# Tuning a nanobody against a Brachypodium protein

The target was a reverse transcriptase zinc-binding domain-containing protein from Brachypodium distachyon: MDEDINHLMLGCVVSRQIWFSVLDRWEKREWVPGALSTMADWWPSLDAGGRKNRRNLNTAVTLVCWSIWKHRNAVVFDGATPSVSQVLRVISQEGDAWPRQRAS

The starting binder was a nanobody: QVQLQESGGGLVQAGGSLRLSCTTSGLISDGDILSWFRQAPGEEREFVGAILLEFGLTDYADSVKGRFTISRDNAKNTFYLQMNSLKTEDTAVYYCAALRIYVDGPIPMYYYWGQGTQVTVSS

Predicted structure:
């Protein structure tokens, strides 16, 4: 029942590899979480530089968290093999579709 | 403490429909992941589906895609699993869950589970 959300989202090897790839693309390698990072400390520490940028950052971080969470469900409940590349592909697909979904 | 309680389970014939409800003791945020899982006797728990309303994101297991839909009420204290075209293999205890990822401010993330409701689909 209880699950360590900090490990799921930030600390495990797969999640850290996903964050490295995403944050490298954002040119924010300094934001890559460590194995012992917590959501409560890590997420607020990201310097967005303004309210609009904070909203956009929160949206992007939420999308990554959603994709990590979906992948964990596939691994844990459906027997899928962990795959960083598959998660990154989902993140890219969700990001491309996101403006159309919000416009609807 | 937020508590989740499933209701609406029961006996239904194959091809029929049921709507499960998950009532929360607190308000649901558009930023929450609202999800359903199920467990048949002698099997491991299985993911059914999830939504994240703030961004219009959905995910459903292949076995239920096109037949099951998750939605939420306007008062934000109940969410649903609409199950159509039910099959005998849909027989299981159904569990709702909510994951609070992030809201502005220092609110910790929480994962909440319901206690389960039995759905039985007869042939």
């Amino acid at each position: 029942m209880d699950e360590d959300i900090n490990h799921l989202m930030l600390g495990c090897v797969v999640s850290r590899q996903i964050w490295f790839s995403v944050l490298d693309r954002w040119e924010k390698r300094e934001w890559v979480p460590g194995a012992l990072s917590t959501m409560a400390d890590w997420w607020p520490s990201l310097d967005a530089g303004g309210r609009k940028n904070r909203r956009n950052l929160n949206t992007a971080v939420t999308l990554v968290c959603w994709s990590i969470w979906k992948h964990r469900n596939a691994v844990v409940f459906d027997g899928a093999t962990p795959s960083v590349s598959q998660v990154l592909r989902v993140i890219s697909q969700e990001g491309d579709a996101w403006p159309r979904q919000r416009a609807s | 403490q937020v508590q989740l309680q499933e209701s609406g389970g029961g006996l239904v014939q194959a091809g029929g429909s049921l709507r499960l409800s998950c009532t929360t003791s607190g308000l649901i945020s558009d930023g929450d992941i609202l999800s359903w899982f199920r467990q048949a006797p002698g099997e491991e728990r299985e993911f059914v589906g999830a939504i994240l309303l703030e961004f219009g994101l959905t995910d459903y297991a292949d076995s239920v895609k096109g037949r099951f839909t998750i939605s939420r009420d306007n008062a934000k204290n109940t969410f649903y699993l609409q199950m159509n075209s039910l099959k005998t293999e849909d027989t299981a205890v159904y569990y709702c869950a909510a994951l609070r990822i992030y809201v502005d401010g220092p609110i910790p993330m929480y994962y909440y589970w319901g206690q389960g409701t039995q759905v039985t689909v007869s042939s």

The site was mostly helical and rich in aromatic residues. The nanobody's CDR1 and CDR2 loops gathered around the target's Trp66 and Trp69, its framework covered target Asn73 and Phe77, and CDR3 reached target Ile5, Met39 and Trp43. Residues are numbered sequentially along each chain, not by an antibody scheme.

All structures and outcomes here were predicted by computer, and none was measured in an experiment. Each variant was built from and compared with the best design so far, called the reference.

## The loops around target Trp66 and Trp69

The first variant, Leu52Trp/Tyr111Arg, scored far below the starting design. The binder's Leu52, in CDR2, had rested against target Trp66, while Tyr111, in CDR3, hydrogen-bonded to target Trp69. The variant could not be placed reliably, so the effects of extra bulk and a new charge could not be separated.

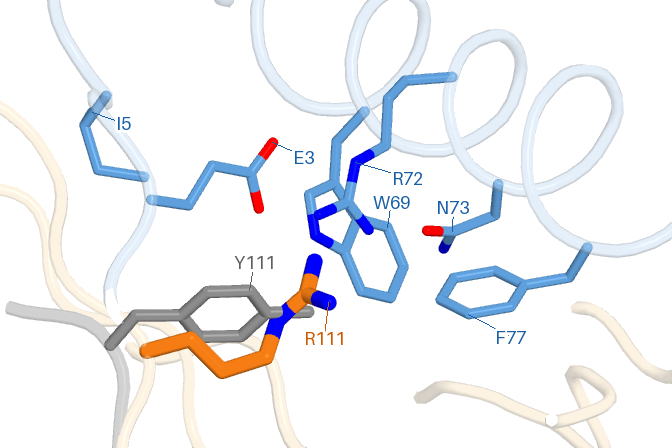
Tyr111Arg near target Ile5, Trp69 and Arg72, with the old side chain in gray, the new one in orange and target residues in blue. Dashes in these pictures mark polar contacts in a single prediction; the description keeps to bonds found in a majority of the models.

Ile33Arg/Phe55Leu was strongly disfavored by the calculation. Ile33 in CDR1 had lain against target Trp66 and Trp69, and Phe55 in CDR2 against target Thr59, Thr62 and Arg102. Burying a charged arginine may have been costly, but no dependable complex emerged to show it.

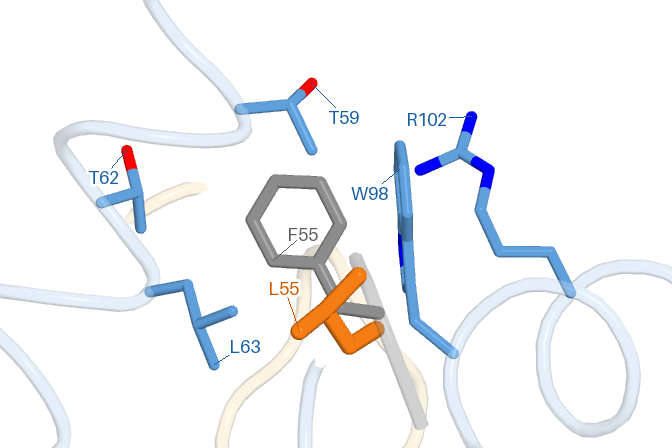
Phe55Leu beside target Thr59, Thr62 and Arg102.

Leu57Gly was superior by the score and became the reference. The CDR2 leucine had pressed against target Trp66, which glycine only grazed, and the binder's Tyr102 also lost its contact with target Asn58. Lost contacts do not explain a gain, though removing the side chain may have relieved crowding or let the loop bend more easily.

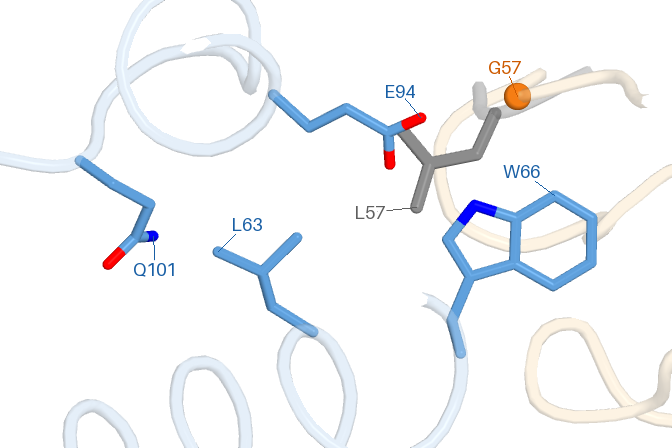
Leu57Gly near target Leu63, Trp66 and Glu94.

Leu52Tyr/Tyr111Leu was predicted to be severely damaging. In the new reference, the binder's Leu52 met target Trp66 and Trp98, and its Tyr111 still bonded to target Trp69. The variant's placement was uncertain. As in the first variant, a larger ring at 52 came together with the loss of Tyr111, and both could have contributed.

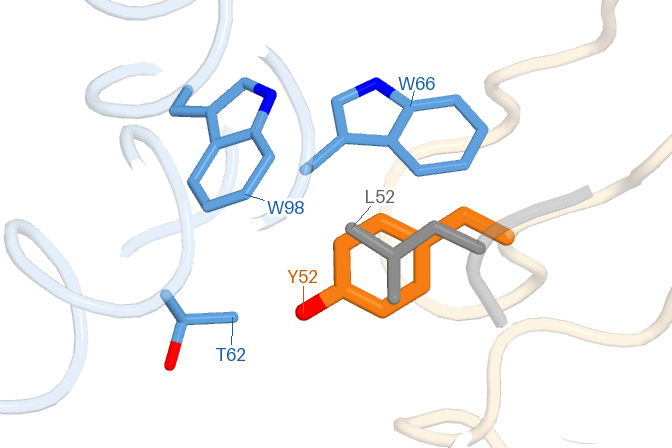
Leu52Tyr among target Thr62, Trp66 and Trp98.

Ala50Glu/Phe55Gln scored far below the reference. The small CDR2 residue Ala50 had nestled against target Trp66 and Trp69, while the binder's Phe55 lay on target Thr59 and Trp98. Both mutations put polar groups where nonpolar ones had packed, a plausible cost, although the new contacts could not be trusted.

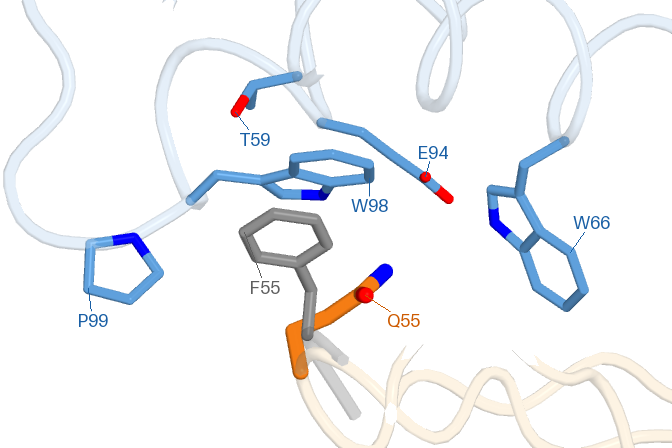
Phe55Gln near target Thr59, Trp66 and Trp98.

## The middle of CDR3 and the CDR2 face

Val103Ile/Pro106Gly was predicted to be tolerated, with no real gain, and was not kept. Position 103 of CDR3 made no consistent target contact with either side chain, and glycine gave up only the proline's faint touch on target Ala40. Little of the interface seemed to depend on them.

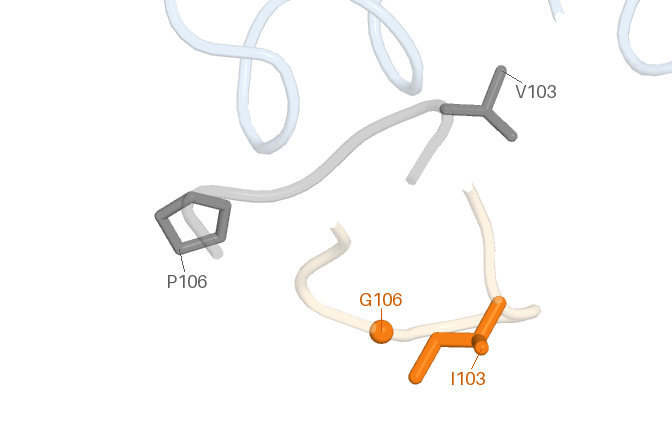
Val103Ile/Pro106Gly, with no target residue near enough to draw.

Phe55Leu/Gly105Tyr scored about level with the reference, which stayed in place. Leucine at 55 traded target Thr59 and Trp98 for Thr62, Leu63 and Trp66, apparently one nonpolar fit for another. In CDR3, Gly105 had skimmed target Ala40, and tyrosine found no lasting partner. This tolerance cast suspicion on Ile33Arg in the earlier pair.

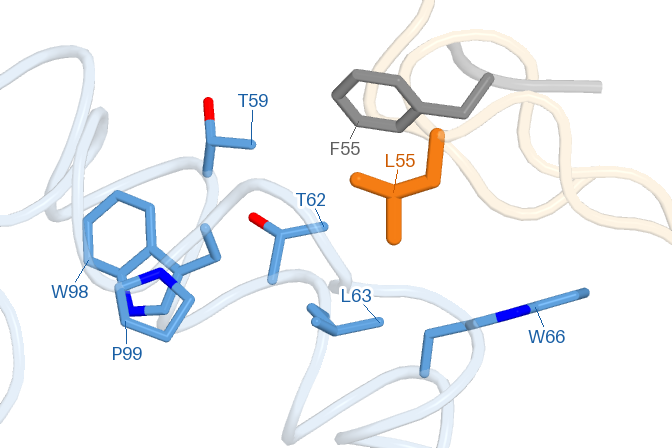
Phe55Leu beside target Thr62, Leu63 and Trp66.

The calculation strongly disfavored Ala50Ile/Gly105Leu. No reliable arrangement was found, but the binder's Ala50 had been tucked against target Trp66 and Trp69, whereas its Gly105 was peripheral. A branched side chain at 50 may simply have lacked room.

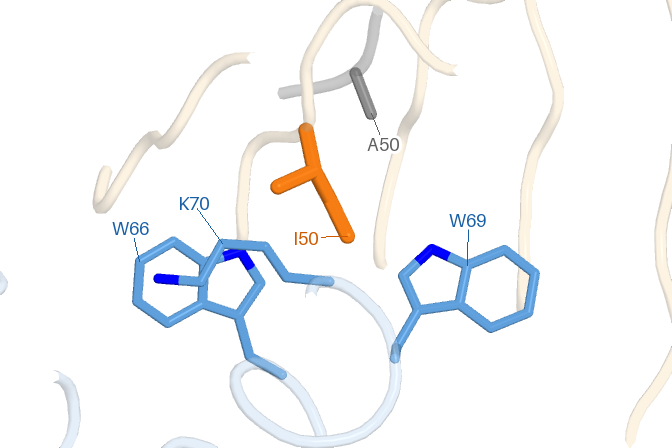
Ala50Ile beside target Trp66, Trp69 and Lys70.

Ala50Asp/Leu99Ile was far inferior by the score. Aspartate would have brought a charge to the same tryptophans, while isoleucine reshaped a CDR3 side chain that had leaned on target Ile5. With the complex unresolved, either change could have been responsible.

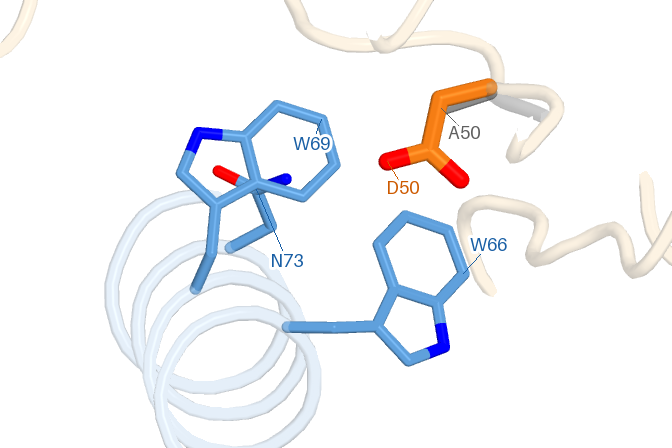
Ala50Asp near target Trp66, Trp69 and Asn73.

Ala50Leu/Gly105Tyr also scored far below the reference and gave no trustworthy placement. Since Gly105Tyr had been tolerated alongside Phe55Leu, Ala50Leu was the likelier cause. Charged and nonpolar replacements had fared alike, suggesting that space beside target Trp66 and Trp69 was the limit.

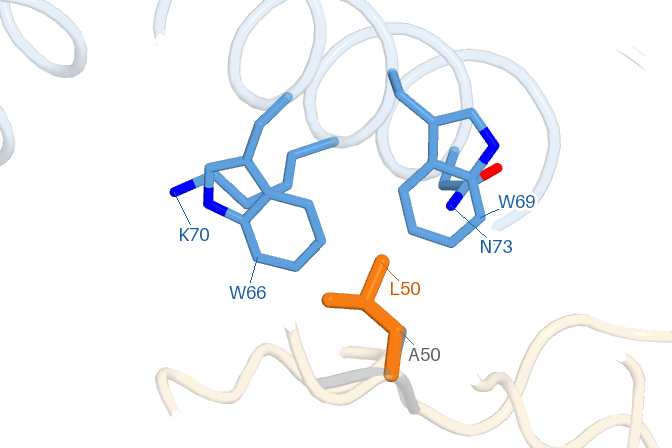
Ala50Leu among target Trp66, Trp69, Lys70 and Asn73.

## Around target Ile5, Trp69 and Lys70

Tyr111Leu alone was predicted to be damaging. Leucine reached target Ile5 but had no hydroxyl to keep the hydrogen bond to target Trp69. The binder's Phe47 and Ala50 also slipped off that tryptophan, although its Phe37 moved onto it and its Ile101 met target Thr62. The tyrosine may therefore have helped align the wider interface. The drop was smaller than for Leu52Tyr/Tyr111Leu, implying that Leu52Tyr had added its own cost.

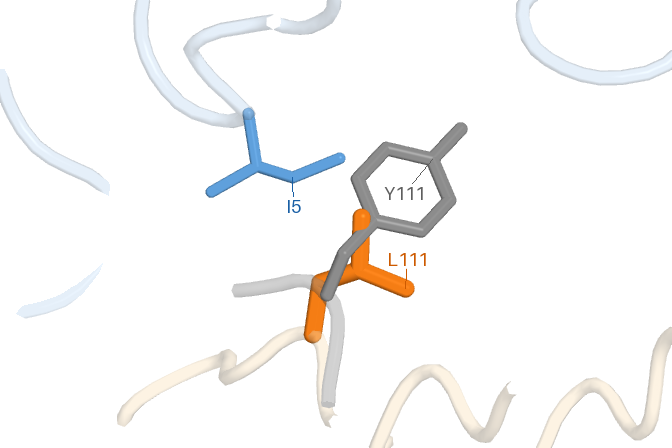
Tyr111Leu next to target Ile5.

Ser35Tyr/Asp59Asn was heavily disfavored by the calculation. Ser35 in CDR1 had just reached target Trp69, and Asp59 in CDR2 had sat against target Trp66 and Lys70. The prediction was too uncertain to reveal new contacts. Crowding by tyrosine and the loss of a negative charge near the lysine were both possible causes.

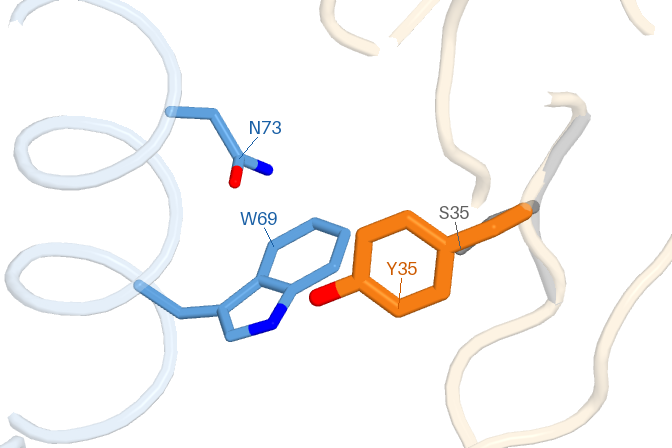
Ser35Tyr near target Trp69 and Asn73.

Leu99Met/Val103Asn left the score essentially unchanged and was not adopted. Methionine kept the contact with target Ile5 and added Trp69, and asparagine reached target Trp43. Meanwhile the binder's Tyr111 lost its hydrogen bond, so gains and losses may have cancelled.

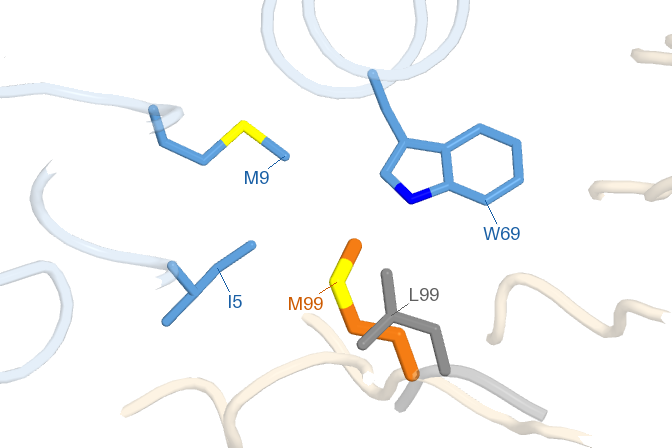
Leu99Met beside target Ile5, Met9 and Trp69.

With Asp59Phe/Tyr111Ile, the design scored far below the reference. The pair removed both the acid beside target Lys70 and the hydrogen-bonding partner of target Trp69. Nonpolar side chains could fill neither role, though no credible complex was available to confirm that explanation.

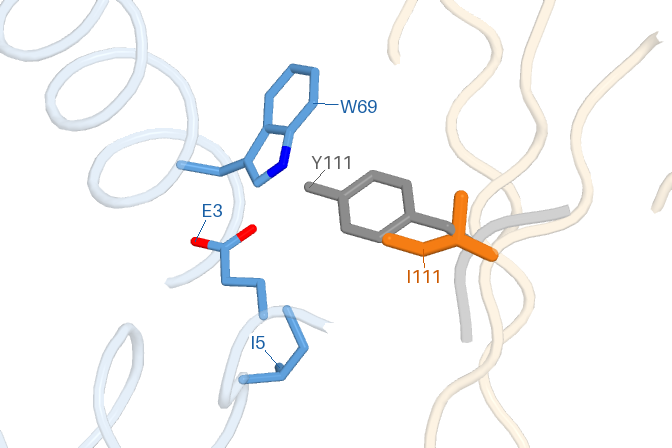
Tyr111Ile near target Glu3, Ile5 and Trp69.

## Target Trp43, Asn58 and the CDR2 rim

Tyr102Ile on its own was predicted to be severely damaging. This CDR3 tyrosine had only brushed target Trp43 in the reference, yet the variant could not be positioned with confidence. So light a contact does not explain so large a loss.

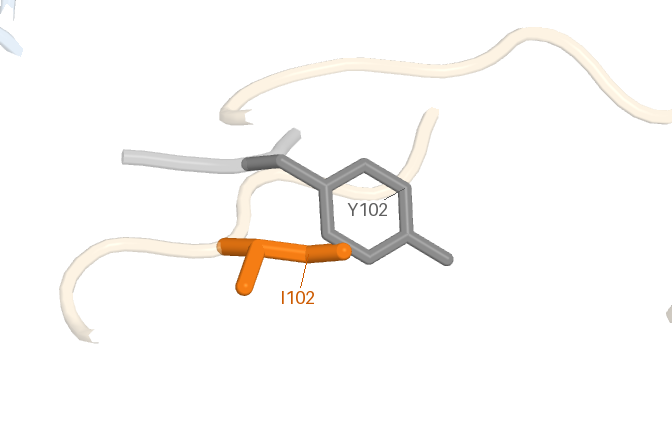
Tyr102Ile, with no target residue close enough to show.

Thr58Leu/Pro106Tyr scored above the reference and replaced it. In CDR2, threonine had grazed target Trp66 and Lys70, and leucine grazed only Trp66. Tyrosine at 106 lost the proline's faint contact with target Ala40. The gains appeared elsewhere: the binder's Glu46 met target Phe77, and its Glu54 and Tyr102 hydrogen-bonded to target Thr59 and Asn58, respectively. Together, the mutations may have adjusted how the nanobody sat.

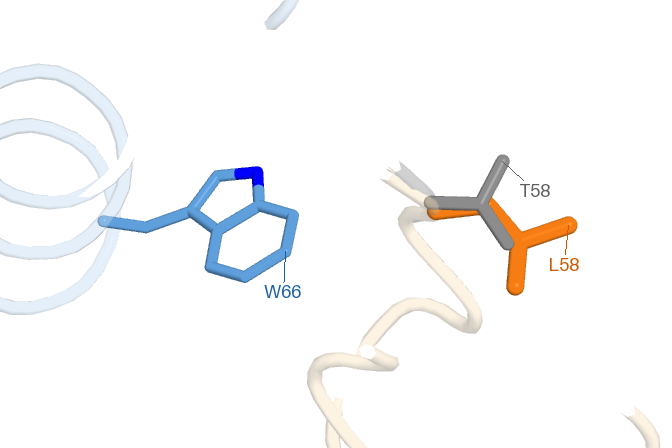
Thr58Leu beside target Trp66.

Gly57Val was far inferior by the score. Valine pressed on target Trp66 and Trp98, where glycine had hardly reached Trp66. In the framework, however, Glu46 lost target Phe77, and Asp62 lost its packing and backbone hydrogen bond with target Asp78. Bulk or stiffness at 57 may have shifted the binder, consistent with the earlier benefit of removing leucine.

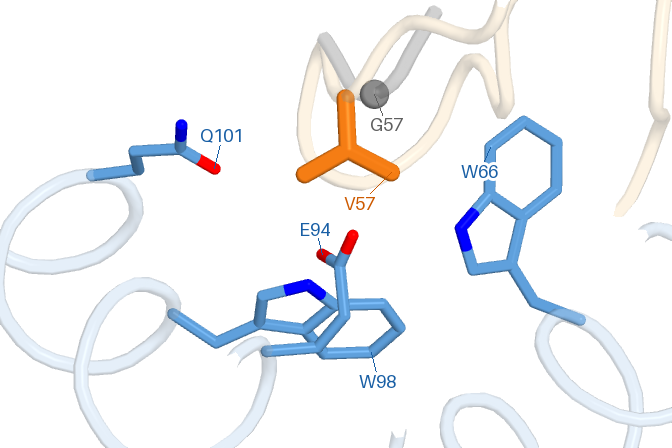
Gly57Val near target Trp66, Glu94 and Trp98.

Ile51Met/Tyr102Ile was predicted to be advantageous and became the reference. Position 51 in CDR2 only skimmed target Trp66 before and after. Isoleucine at 102 kept the packing against target Trp43 and Asn58 without the hydrogen bond, and the binder's Ile107 gained a contact with target Ala40. Tyr102Ile had been strongly disfavored earlier, so its effect apparently depended on Ile51Met, the inherited Thr58Leu/Pro106Tyr, or both.

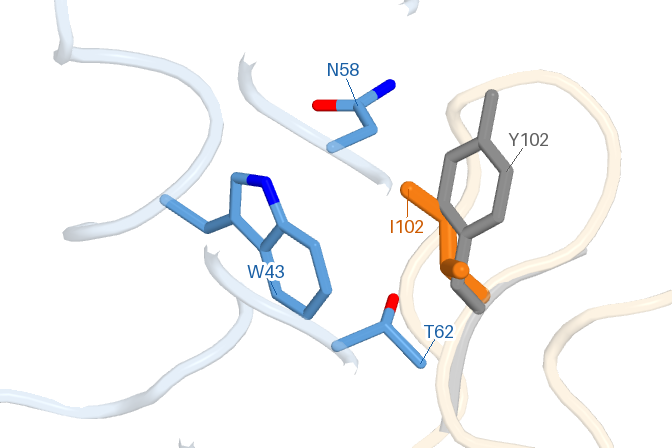
Tyr102Ile beside target Trp43, Asn58 and Thr62.

Gly31Tyr/Gly57Asn scored below the reference. Position 31 in CDR1, previously without a steady partner, now reached target Asn58 and Thr62, and asparagine at 57 lay more fully against target Trp66. The loss fitted a preference for glycine at 57, although the pair left Gly31Tyr's share unknown.

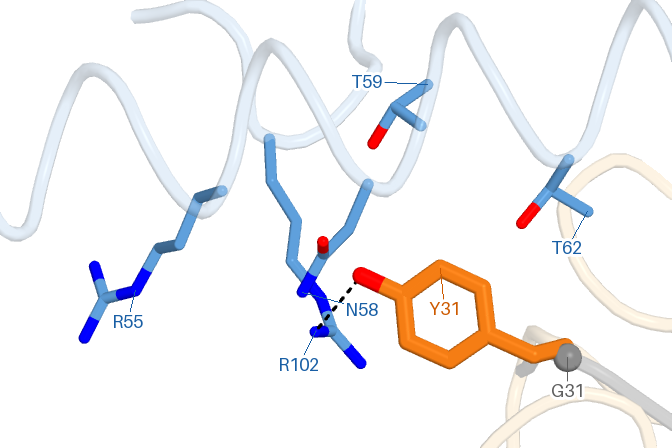
Gly31Tyr near target Asn58, Thr59 and Thr62.

## The whole interface

The best design overall carried Ile51Met/Leu57Gly/Thr58Leu/Tyr102Ile/Pro106Tyr. It scored far above the start, and its interface was predicted with moderate confidence.

Its sequence was: QVQLQESGGGLVQAGGSLRLSCTTSGLISDGDILSWFRQAPGEEREFVGAMLLEFGGLDYADSVKGRFTISRDNAKNTFYLQMNSLKTEDTAVYYCAALRIIVDGYIPMYYYWGQGTQVTVSS

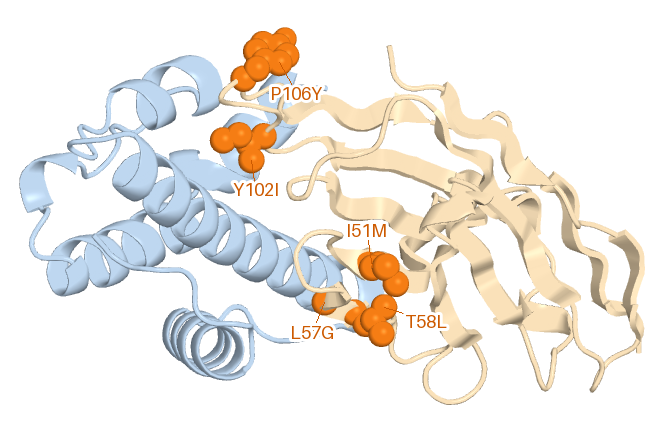
The final complex, with the target in pale blue, the binder in pale orange and side chains that differ from the start as orange spheres.

The predictions favored a close nonpolar fit around target Trp66 and Trp69, supplied by the binder's Ile33, Phe47, Ala50, Leu52 and Leu99, with its Tyr111 adding a hydrogen bond and its Asp59 lying beside target Lys70. Framework Phe37, Glu46 and Phe47 covered target Phe77. In CDR3, the nonpolar Ile101, Ile102, Ile107 and Met109 spread over the target patch containing Ile5, Met39 and Trp43, though isoleucine at 102 was favored only in the company of other mutations.

Above all, the calculation favored keeping the binder small at two positions, with alanine at 50 and glycine at 57, and retaining tyrosine at 111. Leucine at 55 and methionine at 99 appeared tolerable. Judging from paired mutations, the changes to avoid were anything larger at 50, arginine at 33, large rings at 35 or 52, and removal of the acid at 59.